The binder covers a strip of a Pseudomonas phage tail assembly chaperone-like domain-containing protein, running from an extended loop near the N-terminus along one face of the following helix. The loop presents hydrophobic side chains and exposed backbone, while the helix mixes small nonpolar residues with polar and charged ones.

Target sequence: MSEDNAVTIEFRPSAEAIAIAEWASIRTRRSQLLVAADSLQGADSPLTEAQSSELATYRQALRDIPQDVGDPFTITWPEAPAFLK

Starting design, a 92-residue minibinder: DEFENPSEEERREVERLFERMEELMEKAIAKAESLPEEQRERNLRILYVFYRKANEAYELFEAGFIDRELYEDLRALLEAFIYDLREFLEQA

Backbone model:
């Protein structure tokens, strides 16, 4: 360790860049989860009526996640139905 | 509402931004690896957080899950990351 190392080299994204990146990550993850859920709603879906209803609720919760409003670090993700795990 | 998929020109623009980001990221990794260990670890961690987010968005874009909102988010993220990468590389 050296006290003579006064210059610090640091990647320092701005608060704006951090927020942009976090909202982009939220939209990306939401889209990924919606794509996965949508794949189970096709014509060949093996889901029971109860499972289909649970999936629809989950899909709606994903759609309701705020986008570009408020604090992105406080986003709460809906829990996926157990049959998807 | 007028939700349109990005044009072919807009798609090519995002692809060029992603390539530019990758070029700068390669240089940023090399610069961070040349630093004393504490600075190296800290810088690489933050760099890879942004790089991972950019890659995750770009994978959806490449797979054809492209809408106006994803395009705008990805474009904004890439432009912001490129700016910050340049700032990092210009430090003495």
């Amino acid at each position: 360790m050296s006290e003579d190392n006064a210059v610090t080299i640091e990647f320092r994204p701005s608060a704006e860049a951090i927020a942009i990146a976090e909202w982009a990550s939220i939209r990306t993850r939401r889209s990924q989860l919606l794509v996965a859920a949508d794949s189970l709603q096709g014509a060949d879906s093996p889901l029971t009526e109860a499972q289909s209803s649970e999936l629809a609720t989950y899909r709606q919760a994903l759609r309701d996640i705020p986008q570009d409003v408020g604090d992105p670090f406080t986003i709460t993700w809906p829990e996926a139905p157990a049959f998807l795990k | 509402d007028e939700f349109e998929n990005p044009s072919e020109e807009e798609r090519r623009e995002v692809e060029r931004l992603f390539e530019r980001m990758e070029e700068l990221m390669e240089k940023a990794i090399a610069k961070a690896e040349s630093l004393p260990e504490e600075q190296r670890e800290r810088n690489l961690r933050i760099l890879y957080v942004f790089y991972r987010k950019a890659n995750e968005a770009y994978e959806l874009f490449e797979a054809g899950f492209i809408d106006r909102e994803l395009y705008e988010d990805l474009r904004a993220l890439l432009e912001a990351f490129i700016y910050d990468l340049r700032e990092f590389l210009e430090q003495a």

The binder meets this surface mainly through its second and third helices. All structures and binding effects described here come from computation, not measurement. Each round alters the working design, the best one so far, and is compared with it.

Carrying K53S, L60A, E69N and F81Y, the round 1 variant is predicted to bind far more weakly than the working design. It has no reliable modelled placement, so only the old contacts are known. Binder Lys53 and Glu69 form salt bridges with target Glu22 and Arg27, Leu60 rests on target Thr28 and Gln32, and Phe81 meets target Phe11. Removing both charge pairs while shrinking Leu60 may cost too much at once.

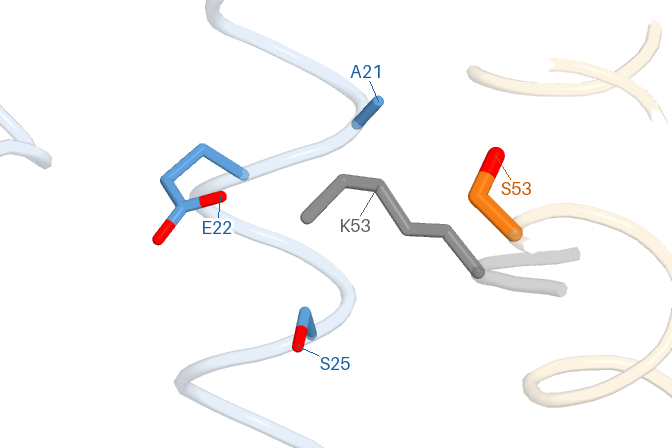
K53S beside target Ala21, Glu22 and Ser25, with the old side chain gray, the new one orange and target residues blue. In every panel, a dashed line is a polar contact in that particular model; the text counts only contacts that most of the models share.

Round 2 compares K53F, L60Q, A80F and F88M with the working design, and predicted binding is far worse. The binder's position is again uncertain. Phenylalanine at 53 cannot pair with target Glu22, and methionine at 88 replaces a flat ring lying across target Ile9, Glu10 and Phe11. Either could matter, but neither is tested alone.

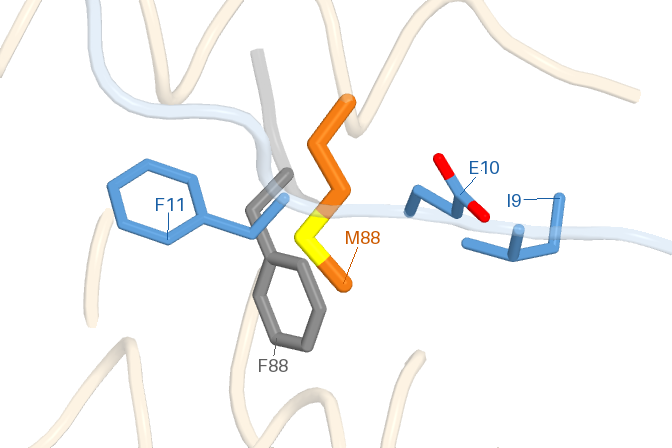
F88M with target Ile9, Glu10 and Phe11.

With F65W and F88V in round 3, the predicted grip on the target is much looser, and no dependable complex emerges. Tryptophan enlarges the binder loop residue that touches target Val35, while valine probably cannot span the three target residues that Phe88 covers.

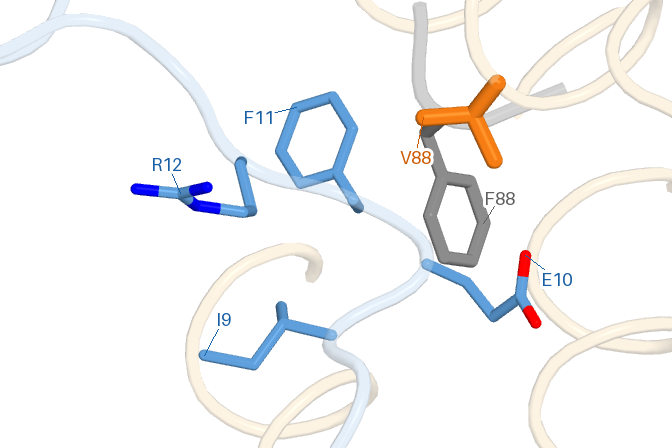
F88V with target Ile9, Glu10, Phe11 and Arg12.

In round 4, the R42E and L47G variant performs worse than the working design in the predictions. Binder Arg42 pairs with target Glu10, whereas Glu42 shares that residue's charge and finds no stable partner. Gly47 only grazes target Phe11, which leucine contacts well. Binder Gln39 also loses its hydrogen bond to the target Ile9 backbone, suggesting a general loosening along the loop.

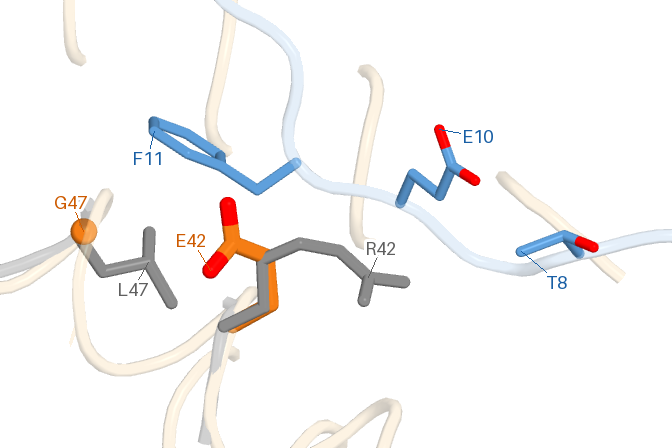
L47G and R42E near target Thr8, Glu10 and Phe11.

For L47M and L60F in round 5, the computed outcome is positive for binding. Met47 keeps the contact with target Phe11, and the broader ring of Phe60 adds target Ser31 to Thr28 and Gln32. The extra coverage may outweigh the loss of a hydrogen bond from binder Lys53 to target Ser25, although methionine could also contribute. Both changes enter the working design.

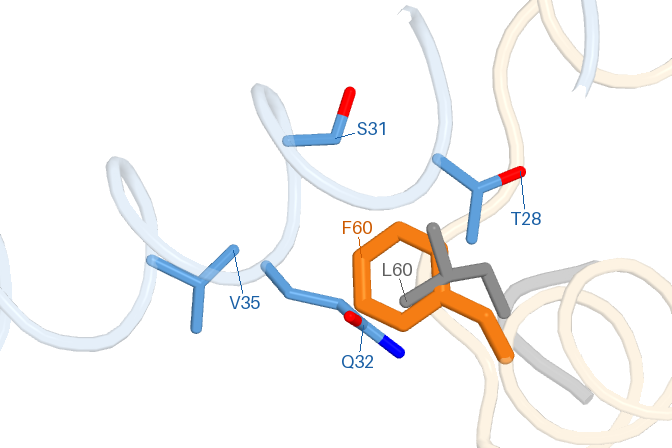
L60F with target Thr28, Ser31, Gln32 and Val35.

The interaction made by the round 6 variant, with E56Q, F65L, D73N and F88E, is predicted to lose much of its strength. No trustworthy arrangement is found. The changes remove the charges that pair binder Glu56 with target Arg29 and Asp73 with target Arg27, and shrink the residue beside target Val35. Glu88 would also bring a negative charge near target Glu10 in place of an aromatic ring, a plausible penalty.

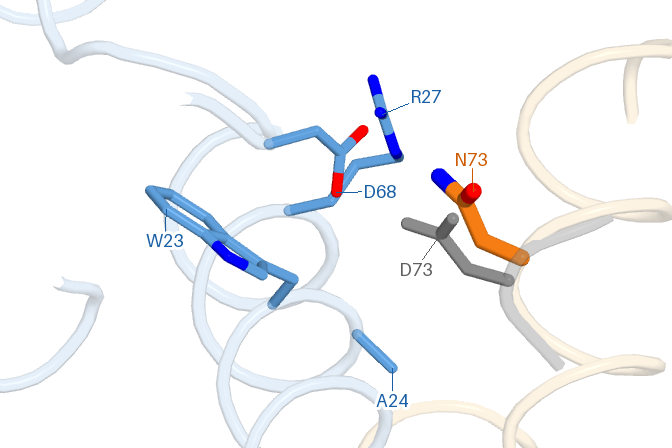
D73N, with the variant laid onto the earlier design's pose, near target Trp23, Ala24, Arg27 and Asp68.

Carrying Q39D, A57V, A80S and L85Y in round 7, the binder is expected to be much weaker. Binder Gln39 touches target Thr8 and bonds to the Ile9 backbone, but the shorter Asp39 holds neither. Val57 and Ser80 settle against target Ala24 and Ala17, and Tyr85 stays on target Phe11. Binder Phe50 and Asp73 lose some packing, but the missing backbone bond is a likely contributor.

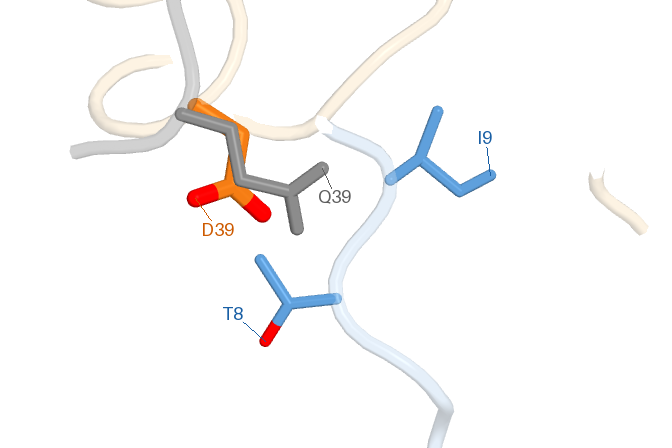
Q39D beside target Thr8 and Ile9.

Round 8 sets F50Y and D73V against the working design, with a far worse predicted result. Tyr50 keeps target Pro13, Ile18 and Ala21 but loses Ala17, and its hydroxyl may suit this nonpolar patch poorly. Val73 gives up the salt bridge to target Arg27 while adding contact with Trp23. These modest shifts do not fully explain so large a drop.

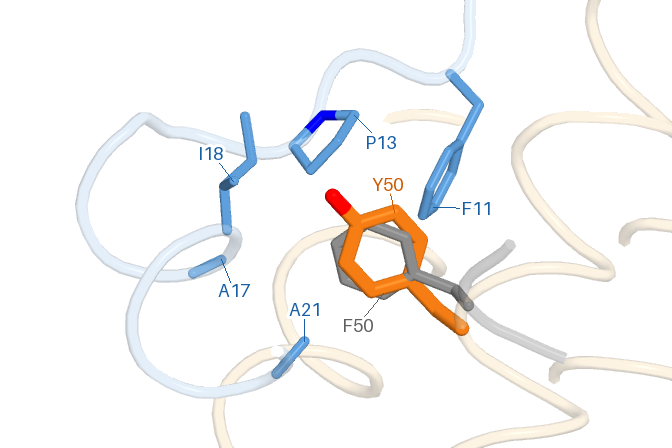
F50Y among target Phe11, Pro13, Ala17, Ile18 and Ala21.

With F88Y and A92L in round 9, the modelled grip is essentially no tighter or looser. Tyr88 covers target Ile9, Glu10 and Phe11 as phenylalanine does, and Leu92, like alanine, only brushes Ile9. Keeping an aromatic ring at 88 appears sufficient here. Neither change is carried forward.

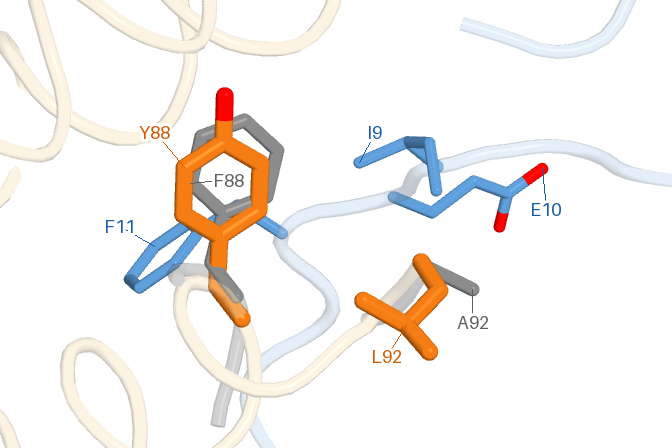
F88Y and A92L with target Ile9, Glu10 and Phe11.

In round 10, the variant with R42K, E56R, F81L and F88Y is predicted to perform worse than the working design. Lys42 preserves the salt bridge to target Glu10, and Tyr88 retains its contacts, as in round 9. However, Arg56 replaces a charge pair with a charge matching that of target Arg29, Leu81 scarcely reaches target Phe11, and binder Phe50 slips off target Ala17. The changes at 56 and 81 are the likelier causes.

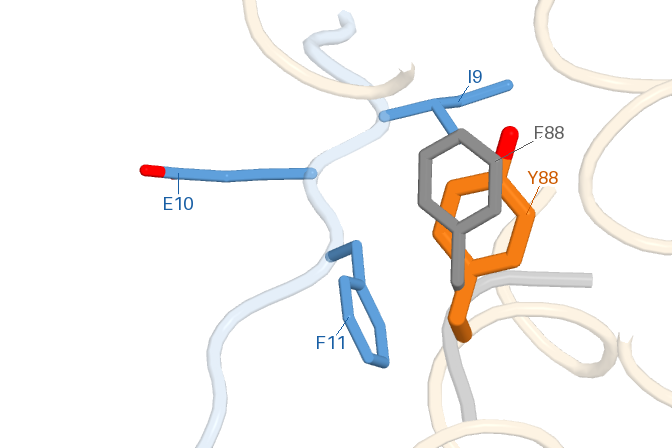
F88Y against target Ile9, Glu10 and Phe11.

For K31S and E56T in round 11, the computed effect on binding is roughly flat. Ser31 of the binder loses the lysine's contact with target Ile9. Thr56 forgoes the salt bridge to target Arg29 and lies only lightly against Thr28 and Gln32. Both original interactions therefore seem dispensable, and the working design stands.

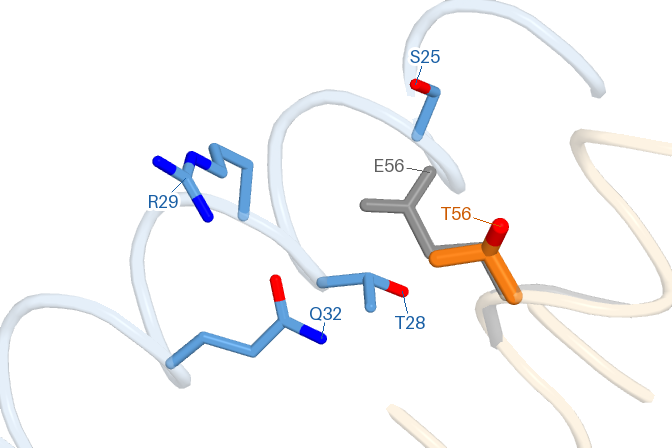
E56T near target Ser25, Thr28, Arg29 and Gln32.

The interaction made with F60V and D73P in round 12 keeps about the same predicted strength. Val60 holds target Thr28 and Gln32 but not Ser31. Pro73 stays against target Ala24 and Arg27, losing both the salt bridge and the aspartate's unfavorable closeness to target Asp68. Binder Lys53 regains its bond to target Ser25, so gains and losses may cancel. The variant is not adopted.

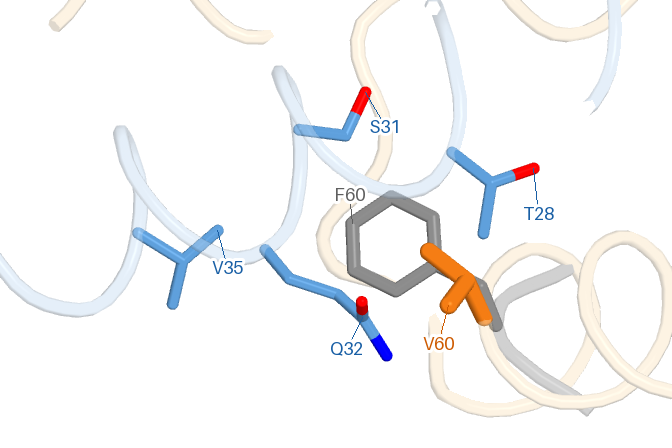
F60V with target Thr28, Ser31, Gln32 and Val35.

Carrying K53M and Q91M in round 13, the binder is predicted to be far weaker. Met53 still touches target Ala21 and Ser25 but cannot pair with Glu22. Met91 lies against target Ile9 and Glu10 without the glutamine's hydrogen bond to the Glu10 backbone, and binder Gln39 also loses hold of the loop. Nonpolar contact apparently cannot replace these polar links.

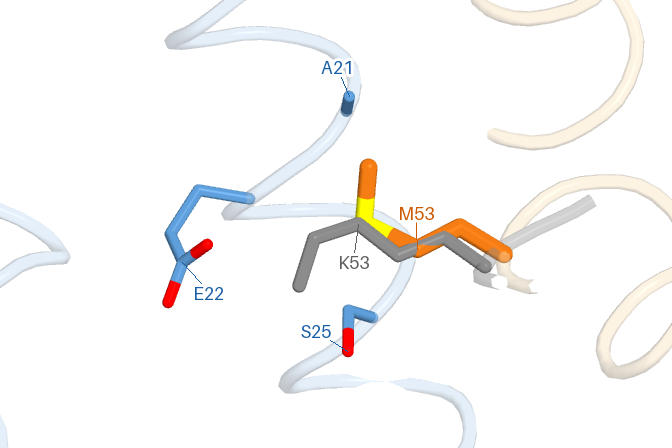
K53M beside target Ala21, Glu22 and Ser25.

Round 14 compares E56H, E69Q, D84P and Q91E with the working design, and predicted binding is about equivalent. His56 trades the salt bridge with target Arg29 for a hydrogen bond to Gln32, while Gln69 touches target Arg27 without a charge pair. Pro84 retains target Phe11 and Pro13. Unlike methionine, Glu91 preserves the bond to the target Glu10 backbone, which may help explain the tolerance. None of the changes is kept.

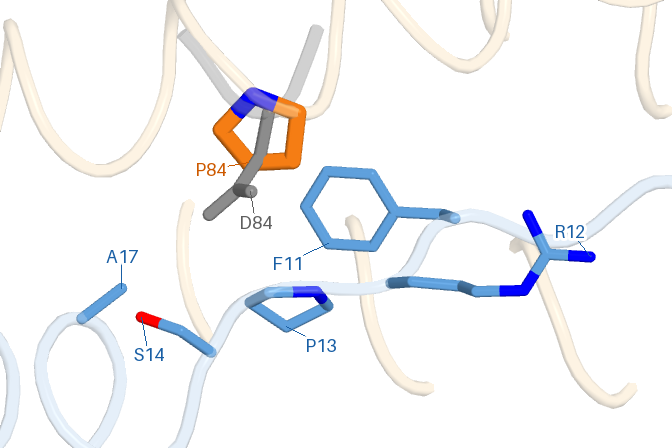
D84P near target Phe11, Arg12, Pro13, Ser14 and Ala17.

With Q39V, F50V, D73Y and A80F in round 15, the expected grip is looser than before. Tyr73 and Phe80 add contacts, including target Trp23 and Ile20 respectively. However, Val39 shifts to target Val7 and makes no bond to the Ile9 backbone, and Val50 keeps only target Pro13 from the patch phenylalanine covers. The added bulk elsewhere does not seem to compensate.

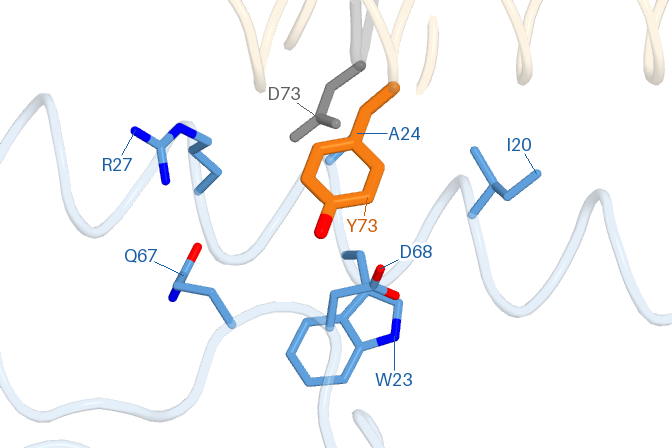
D73Y with target Ile20, Trp23, Ala24, Arg27, Gln67 and Asp68.

In round 16, the M47F and L70Y variant performs worse in the model. Phe47 still meets target Phe11. Tyr70 presses against target Arg27 and Thr28, which leucine only skims, and hydrogen-bonds to Thr28, while binder Phe60 loses that residue. Crowding is possible, but the contacts give no clear explanation.

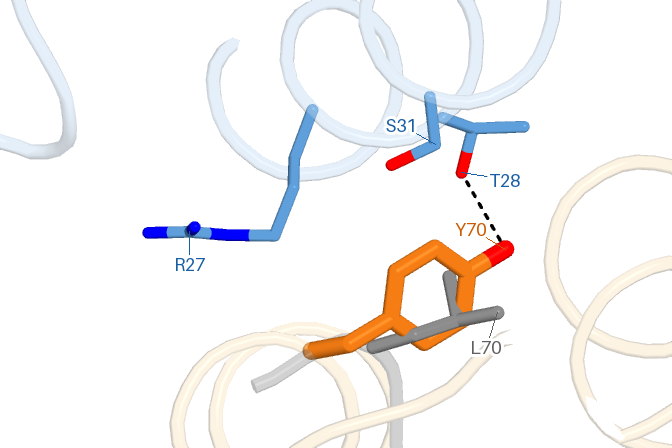
L70Y beside target Arg27, Thr28 and Ser31.

For E69A, L70S, D73G and A92N in round 17, the computed outcome favors binding, and the variant becomes the working design. Ala69 replaces a salt bridge with a backbone hydrogen bond to target Arg27, and Ser70 rests against the same arginine. Gly73 makes little contact but removes the negative charge near target Asp68, while Asn92 only grazes target Val7 and Ile9. Binder Glu2 now pairs with target Arg30, and Phe3 meets target Arg30 and Leu34. Smaller side chains may let this end of the binder settle differently, though no single change can be credited.

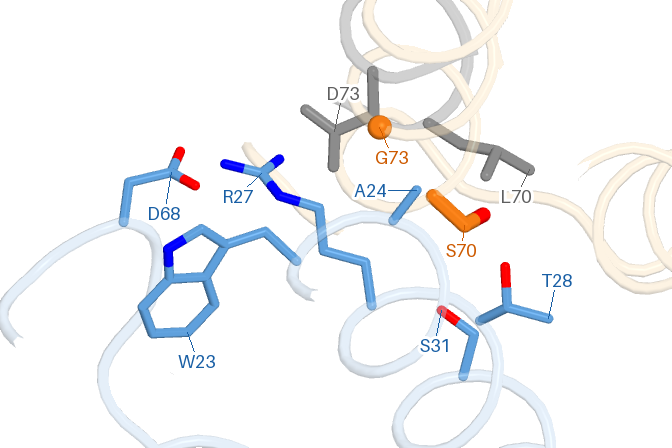
D73G and L70S near target Trp23, Ala24, Arg27, Thr28, Ser31 and Asp68.

The best design overall carries L47M, L60F, E69A, L70S, D73G and A92N. It is predicted to bind better than the starting design, and its interface is modelled with confidence.

Final sequence: DEFENPSEEERREVERLFERMEELMEKAIAKAESLPEEQRERNLRIMYVFYRKANEAYEFFEAGFIDRASYEGLRALLEAFIYDLREFLEQN

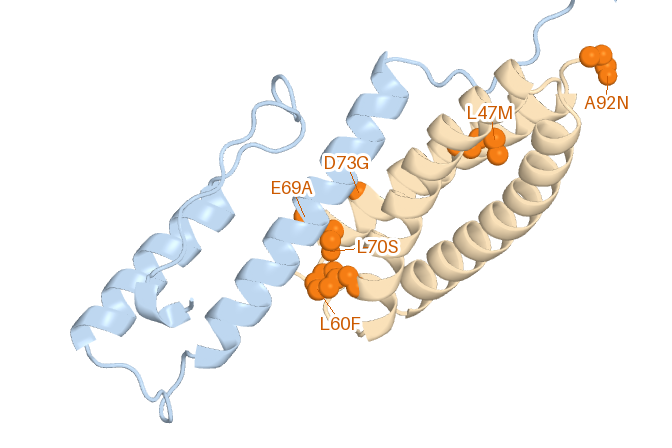
The final complex, with the target pale blue, the binder pale orange and side chains that differ from the start as orange spheres.

The predictions favor a binder that surrounds target Phe11 with hydrophobic side chains and hydrogen-bonds to the loop backbone nearby. On the binder, this means methionine or leucine at 47, phenylalanine at 81, phenylalanine or tyrosine at 88, and polar groups such as Gln39, Asn43 and glutamine or glutamate at 91. Along the target helix, they favor binder Phe50 over target Pro13, Ala17, Ile18 and Ala21, Lys53 opposite target Glu22, and a hydrophobic residue at 60 against target Thr28 and Gln32. Near target Arg27, small residues at binder positions 69, 70 and 73 work well together, with binder Glu72 supplying a salt bridge. The charge pair made by binder Glu56 appears optional.

Changes to avoid are those that remove the ring at 88, replace Gln39, Phe50 or Lys53, put an acidic residue opposite target Glu10, or add bulk at 47 and 70 together. Each accompanies weaker predicted binding, but always alongside other changes, so the individual preferences remain inferences.